Side-chain replacements in a nanobody designed against a SnoaL-like protein

The target is a SnoaL-like domain-containing protein from Actinomycetes, or possibly one domain of it.

Target sequence: MNTHITSARDVPTRLFAAFDAGDIAAVDTLVSPDLVDHNLPPGAPSAIEGMKGMIAAMRDGFTNPHHEIVYQAETDDGWVVSQWVVTATHTGPWFGLPATGRDVTCSGIDLARVVDGRIVEVRHVEELLQLQMQMQLTG

Starting nanobody, numbered sequentially along the chain: EVQLVESGGGLVQTGDSLRLSCAASGSISSALAVAWFRQAPGKQRELVARVFITGPTNYADFAKVRFTISRDTAKQTVYLQMSSLRPEDTAVYYCAVAFGFYPYWGQGTQVTVSS

Modelled complex:
Amino acid sequence: MNTHITSARDVPTRLFAAFDAGDIAAVDTLVSPDLVDHNLPPGAPSAIEGMKGMIAAMRDGFTNPHHEIVYQAETDDGWVVSQWVVTATHTGPWFGLPATGRDVTCSGIDLARVVDGRIVEVRHVEELLQLQMQMQLTG
Amino acid sequence: EVQLVESGGGLVQTGDSLRLSCAASGSISSALAVAWFRQAPGKQRELVARVFITGPTNYADFAKVRFTISRDTAKQTVYLQMSSLRPEDTAVYYCAVAFGFYPYWGQGTQVTVSS
Repeated sequence: MNTHITSARDVPTRLFAAFDAGDIAAVDTLVSPDLVDHNLPPGAPSAIEGMKGMIAAMRDGFTNPHHEIVYQAETDDGWVVSQWVVTATHTGPWFGLPATGRDVTCSGIDLARVVDGRIVEVRHVEELLQLQMQMQLTG
Repeated sequence: EVQLVESGGGLVQTGDSLRLSCAASGSISSALAVAWFRQAPGKQRELVARVFITGPTNYADFAKVRFTISRDTAKQTVYLQMSSLRPEDTAVYYCAVAFGFYPYWGQGTQVTVSS
């Protein structure tokens, strides 16, 4: 079966699958090297490198990550909105917490602007307090 | 672009105190956690101290009595006060912040403790 991009929604959906697979190389096909991340955290060298670093960190600290897209919509001006929940098992060290073996979950919303089959711009929020409470209680 | 810059390292004697600073060029008020880590030659990077956004603070066993992490939210700065330093504290000390699953690291500052 041919796996080419056929709609704007396909791009963020495939990016979440790349996160689940730990597939850093897929970022170079799905995301512009000039990506603008309006929510880029301190210390990231660029938006695309920040995204690759996040995939690597998830792969190192967690197993069986899975993003479920619970709502997805396209806006009239070219954004794909994805509300997601990720689950994973805490099997490696993360930020000084030793592995606990517990399942964790985090939810969030991404807005991604897709041009010519690539994400060129993102906005995003994550429920960090929910995640922090899970990571504290397992220590 | 937002950066984390450590300072305050150097060469000191056994028993001395040092205060490390980590200045963020942007807001870290919403970071899930801030921390100090260290890496000695030939060893893995290890936690020294971590503060979660909700307040709990955790220290490695070697740091519990001798080191204090703190932050100044108005200045976007994290501190590590180190006292009673020993040669085994010799390492590069890294500031780190976590925004969910992804930690961001500073460049590190060298602390060397002579006997």

All structures and binding outcomes described here are computational predictions rather than measurements.

Adding Y102I to the binder should leave predicted binding about the same. The comparison is with the reference, the best design so far, which here is the starting nanobody. Y102, in CDR3, lies against G53, M54 and A57 of a target helix. Isoleucine keeps G53 and M54 and exchanges A57 for G50, which suggests that this surface does not require an aromatic ring. The reference is unchanged.

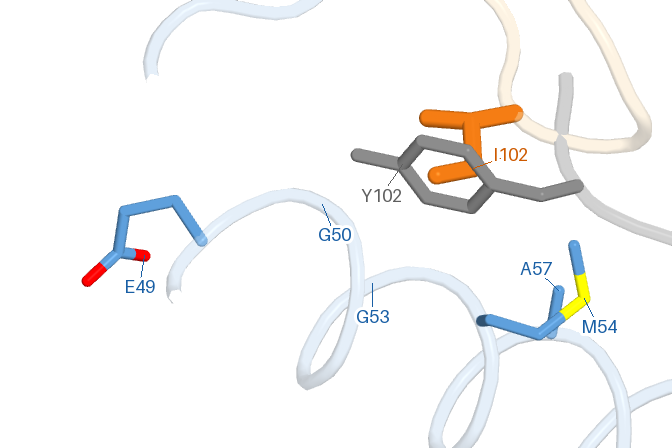
Y102I beside target G50, G53, M54 and A57, with the old side chain in gray, the new one in orange and target residues in blue. Each close-up shows one of several predicted models, with close polar atoms joined by dashes; some don't hold up in repeat predictions, and the text doesn't count them.

Relative to the reference, the candidate carrying F52W is predicted to bind better. In CDR2, F52 rests on Q132 and Q136 of another target helix. Tryptophan retains both and also reaches the target's W94 and M135, while binder L32 gains contact with target L131. The broader ring plausibly helps by covering nonpolar surface that phenylalanine leaves open. This candidate becomes the reference.

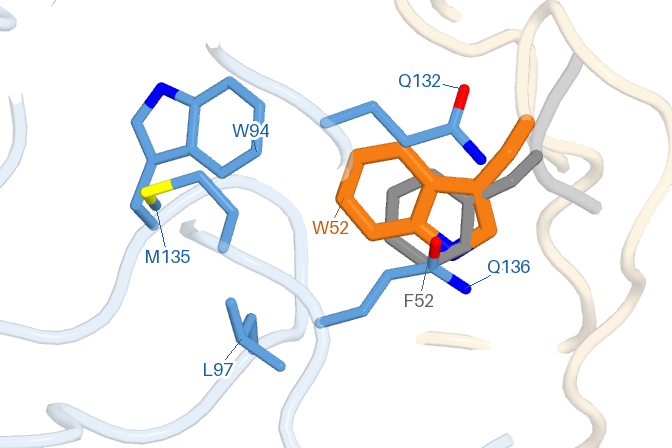
F52W with target W94, L97, Q132, M135 and Q136.

With G100R, predicted binding improves greatly. The CDR3 glycine only grazes the target's W94, L128 and L131, whereas arginine extends to W84, C106 and E126 on the target's strands. Its long side chain can fill vacant space, and its positive charge suits the neighbourhood of a glutamate, although a salt bridge is not established. Both properties may contribute to the gain, and the replacement is carried forward.

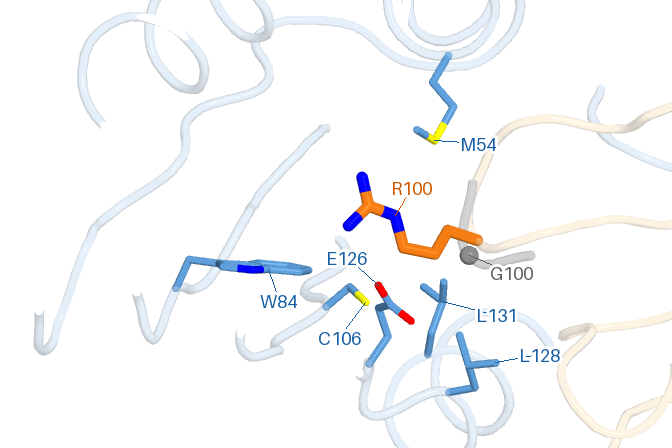
G100R with target M54, W84, C106, E126, L128 and L131.

Adding Y102T is expected to make binding tighter. Threonine preserves the tyrosine's contacts with target M54 and A57 but no longer touches G53. Elsewhere, binder Q3 meets target P45, while binder W52 and R100 lose target W94 and C106, respectively. The improvement therefore does not come with an obviously larger interface. One reading is that a compact side chain lets CDR3 settle more comfortably against the helix. The reference now includes T102.

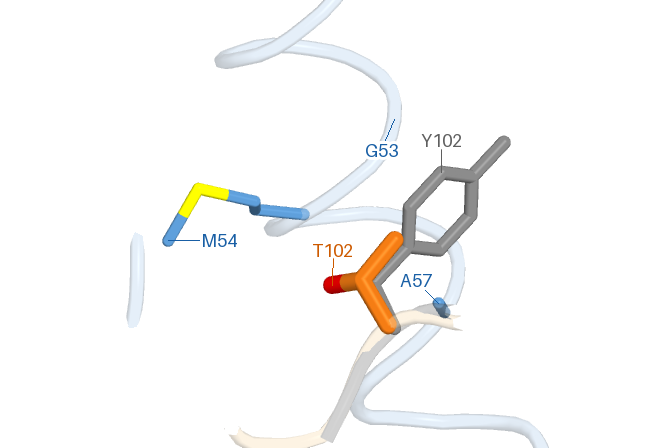
Y102T beside target G53, M54 and A57.

Compared with this reference, the candidate with R50M is predicted to bind worse. The binder's R50, in CDR2, lies against F95 and L97 of a target loop and forms a hydrogen bond to the F95 backbone. Methionine preserves the packing but cannot donate that bond. Its loss is the likeliest cause, though contacts also lapse between binder Q3 and target A44 and P45, and between binder F101 and target V104. Arginine is retained.

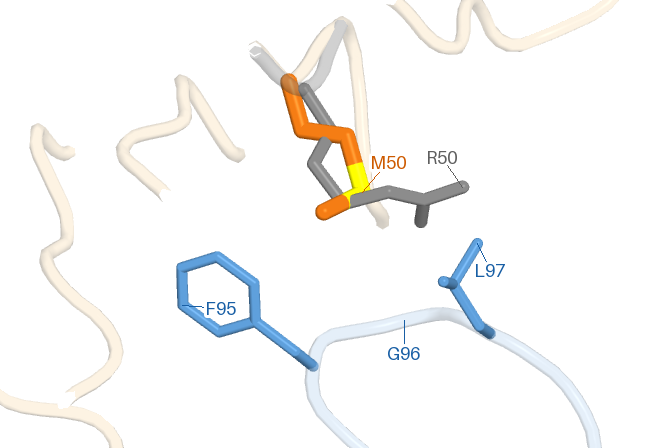
R50M beside target F95, G96 and L97.

When S30I and W52L are made together, predicted binding suffers severely. In CDR1, isoleucine turns the serine's marginal contact with target P42 into direct packing. In CDR2, leucine keeps target Q132 but gives up the tryptophan's L97, M135 and Q136, meeting the target's terminal L137, T138 and G139 instead. Binder T54 also loses its backbone hydrogen bond to target Q132. Removing the large ring is a plausible cause, given the earlier result for F52W, but the two replacements cannot be separated. Neither is kept.

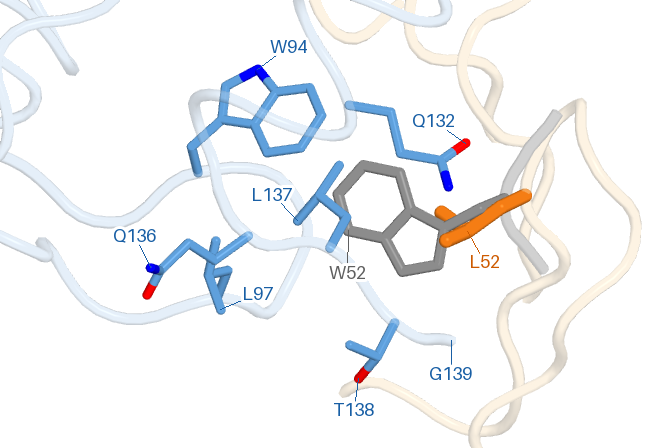
W52L with target L97, Q132, Q136, L137, T138 and G139.

Adding S27Y should make little difference to modelled binding. This CDR1 position lies at the margin of the interface, where serine and tyrosine alike only brush the target's P42. The added ring finds no surface to cover, which may explain its lack of effect, and the reference stands.

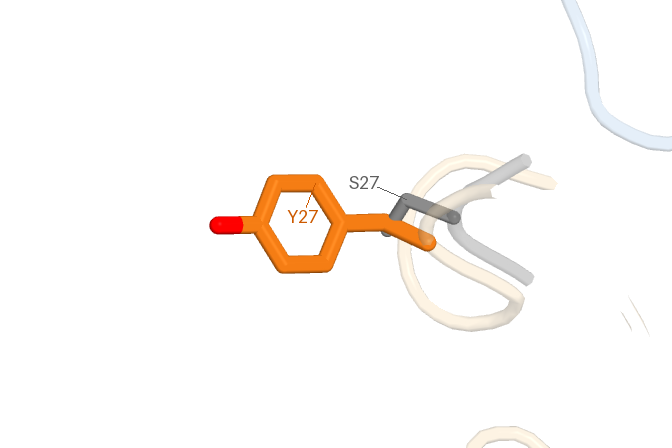
S27Y, with no target residue close enough to be drawn.

Against the reference, the candidate with F101M is expected to bind worse. The CDR3 phenylalanine occupies a hydrophobic pocket formed by the target's M58, F62, V86, V104, C106 and L131. Methionine keeps the backbone hydrogen bond to target W94, but its side chain packs only against F62 and L131. Hydrophobic character alone thus seems insufficient, since a slender, flexible chain fills the pocket less completely than a rigid ring. F101 stays.

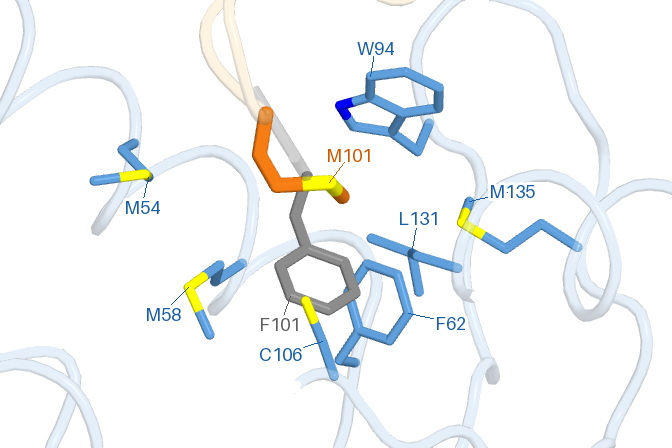
F101M among target M54, M58, F62, W94, C106, L131 and M135.

With R100N, modelled binding declines. In the current reference, the arginine lies against the target's M54, W84 and E126 and forms a hydrogen bond to H67. Asparagine makes only glancing contacts, including those with M54 and E126, and the neighbouring binder residue F99 loses target M54. Like the original glycine, asparagine is uncharged and appears too short for this site, so polarity by itself does not seem to be enough. The replacement is discarded.

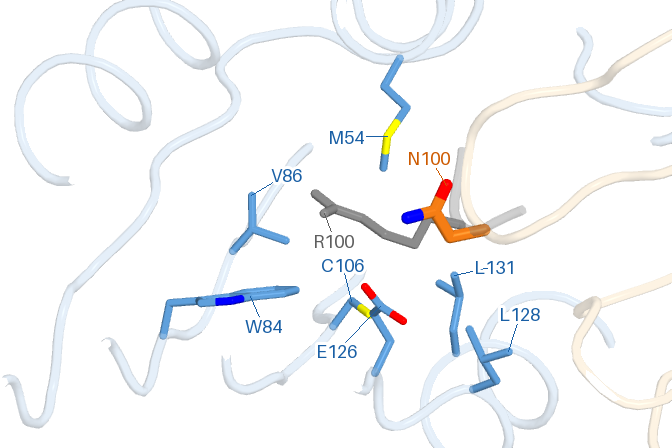
R100N with target M54, W84, V86, C106, E126, L128 and L131.

Adding P103V is predicted to make binding much weaker. In the reference, this CDR3 proline rests against the target's F95. The candidate yields no reliable bound arrangement, so valine's contacts cannot be described. Because the two residues are similar in size and both nonpolar, the loss may reflect proline's particular shape or its restraint of the backbone, which could help to position the rest of CDR3. Proline is retained.

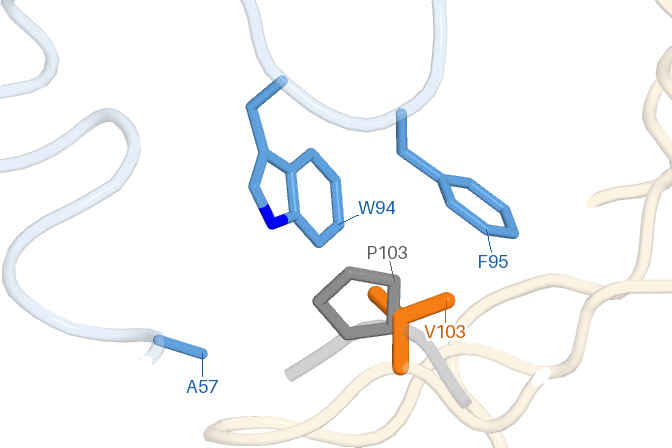
P103V laid onto the earlier design's pose, with target A57, W94 and F95.

Relative to the reference, the candidate with Y104A is expected to bind far worse. The binder's Y104, at the end of CDR3, lies along G43, A44 and P45 of a target loop and forms a hydrogen bond to the backbone of target G50. Alanine has neither the ring nor the hydroxyl, and the complex can no longer be modelled with confidence. The tyrosine presumably anchors this edge of the interface, although its packing and its hydrogen bond are not tested separately. The reference is unchanged.

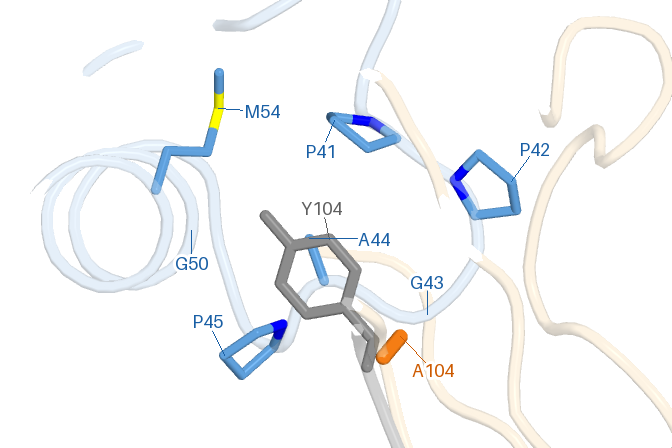
Y104A laid onto the earlier design's pose, with target P41, P42, G43, A44, P45, G50 and M54.

In the case of A98N, predicted binding falls sharply. This CDR3 alanine sets its methyl group against the target's W94 and F95. No dependable placement emerges for the candidate, so any explanation rests on the reference structure. There, a larger side chain would probably crowd the aromatic rings, and an amide might be buried without hydrogen-bonding partners. Alanine stays.

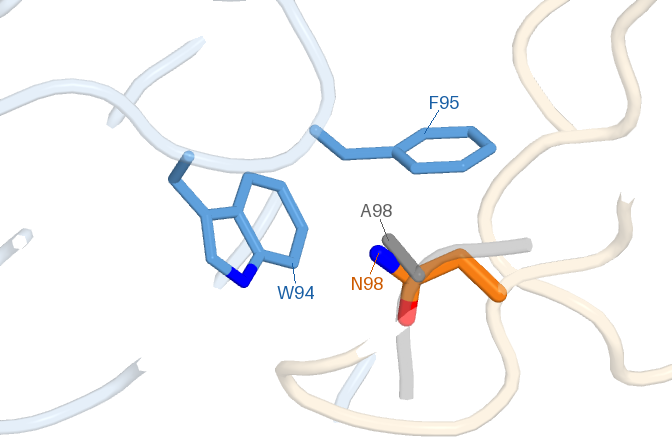
A98N beside target W94 and F95.

Adding F99W should leave computed binding essentially as it is. Phenylalanine and tryptophan at this CDR3 position contact the same target residues, P41, M54, H124 and E126, so the larger ring seems to be accommodated without finding new partners. Binder Y104 loses its hydrogen bond to target G50 at no evident net cost, which hints that the tyrosine's packing matters more than that bond. The reference keeps F99.

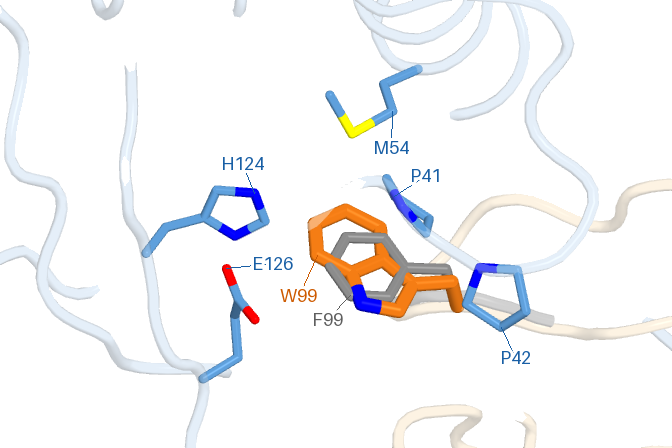
F99W with target P41, P42, M54, H124 and E126.

The candidate combining S27P and I53L is predicted to bind better than the reference. In CDR1, proline remains as distant a neighbour of target P42 as serine. In CDR2, leucine keeps the isoleucine's contact with target L128, and its backbone gains a hydrogen bond to target Q132. Moving the side-chain branch away from the backbone may ease that approach, while proline may stiffen CDR1. Neither replacement is tested alone, so the gain belongs to the pair, and both enter the reference.

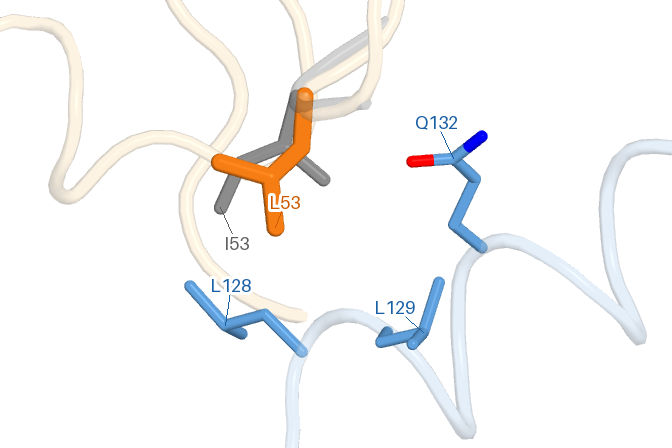
I53L beside target L128, L129 and Q132.

With T102I, predicted binding suffers. Isoleucine keeps the threonine's contacts with target M54 and A57 and adds G53, while the adjacent binder residue F101 loses target V104. This agrees with the earlier candidates, in which isoleucine matches tyrosine and threonine improves on it. Both larger residues touch target G53, and their bulk may hold CDR3 in a less favorable position, although a role for the threonine hydroxyl cannot be excluded. T102 is retained.

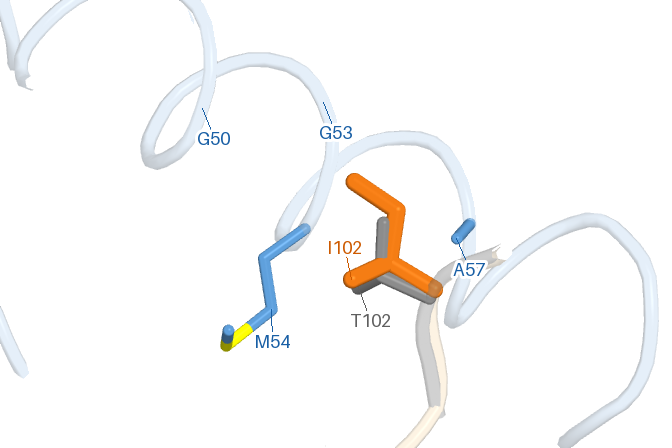
T102I beside target G50, G53, M54 and A57.

Adding P56N is expected to have no appreciable effect on binding. Either residue at this CDR2 position makes only slight contact with the target's Q132 and Q136. The backbone hydrogen bond from binder L53 to target Q132 disappears without an evident penalty, which cautions against attributing the gain from S27P and I53L to that bond alone. The reference stands.

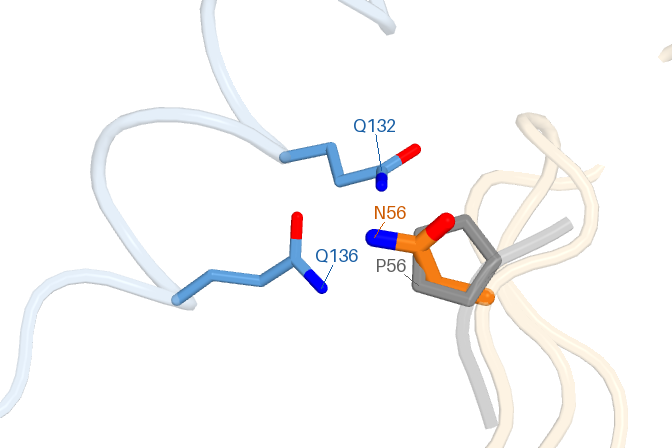
P56N near target Q132 and Q136.

Relative to the reference, the candidate with A98L is predicted to bind worse. Leucine touches the same target residues as alanine, W94 and F95, so the contacts alone do not explain the decline. Taken with A98N, the result suggests a space suited to a methyl group, where extra bulk is costly even when nonpolar and more costly when polar. The replacement is not kept.

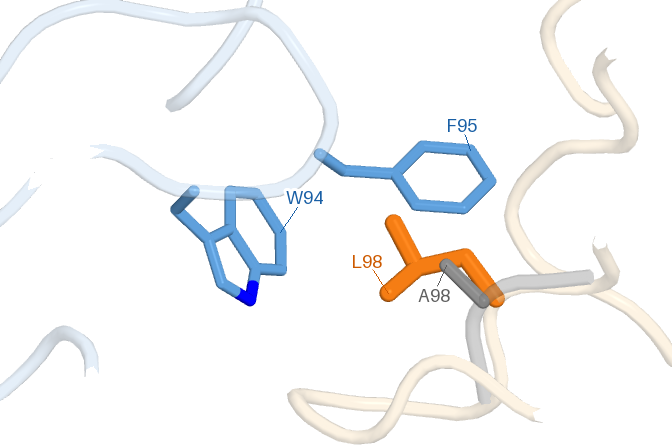
A98L beside target W94 and F95.

The best design overall carries S27P, F52W, I53L, G100R and Y102T. It is predicted to bind far better than the starting nanobody, and its interface is modelled with confidence.

Final sequence: EVQLVESGGGLVQTGDSLRLSCAASGPISSALAVAWFRQAPGKQRELVARVWLTGPTNYADFAKVRFTISRDTAKQTVYLQMSSLRPEDTAVYYCAVAFRFTPYWGQGTQVTVSS

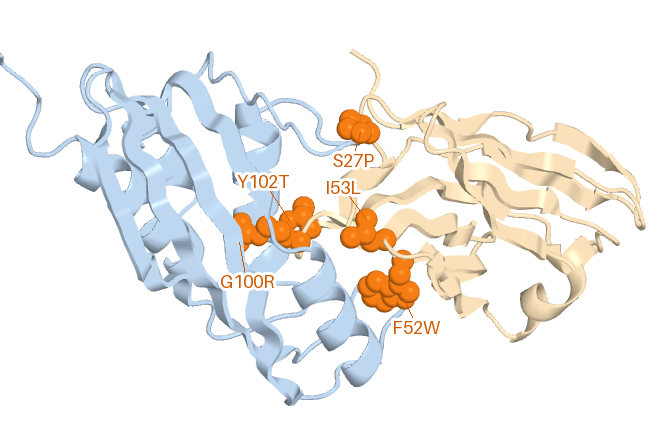
The final complex, with the target in pale blue, the binder in pale orange and the side chains that differ from the start as orange spheres.

The predictions favor a binder whose CDR3 carries much of the interface, with side chains closely matched to the available space. Position 100 is best served by a long, positively charged arginine reaching the target's W84, E126 and H67, and position 101 by a phenylalanine filling the adjacent hydrophobic pocket. Either phenylalanine or tryptophan suits position 99, a compact threonine suits position 102, and tyrosine at 104 covers the target loop from P41 to P45.

Around the target's W94 and F95, the preferred binder residues are a small alanine at 98, proline at 103 and an arginine at 50 that can bond to the target backbone. A broad tryptophan at binder position 52 is favored against the target helix bearing Q132, M135 and Q136. P27 and L53 are supported only as a pair, and the peripheral positions 27 and 56 tolerate the single replacements tried. The changes to avoid, on these predictions, are added bulk at binder positions 98 and 102, a short side chain at 100, removal of the rings at 101, 103 and 104, and loss of the hydrogen-bond donor at 50.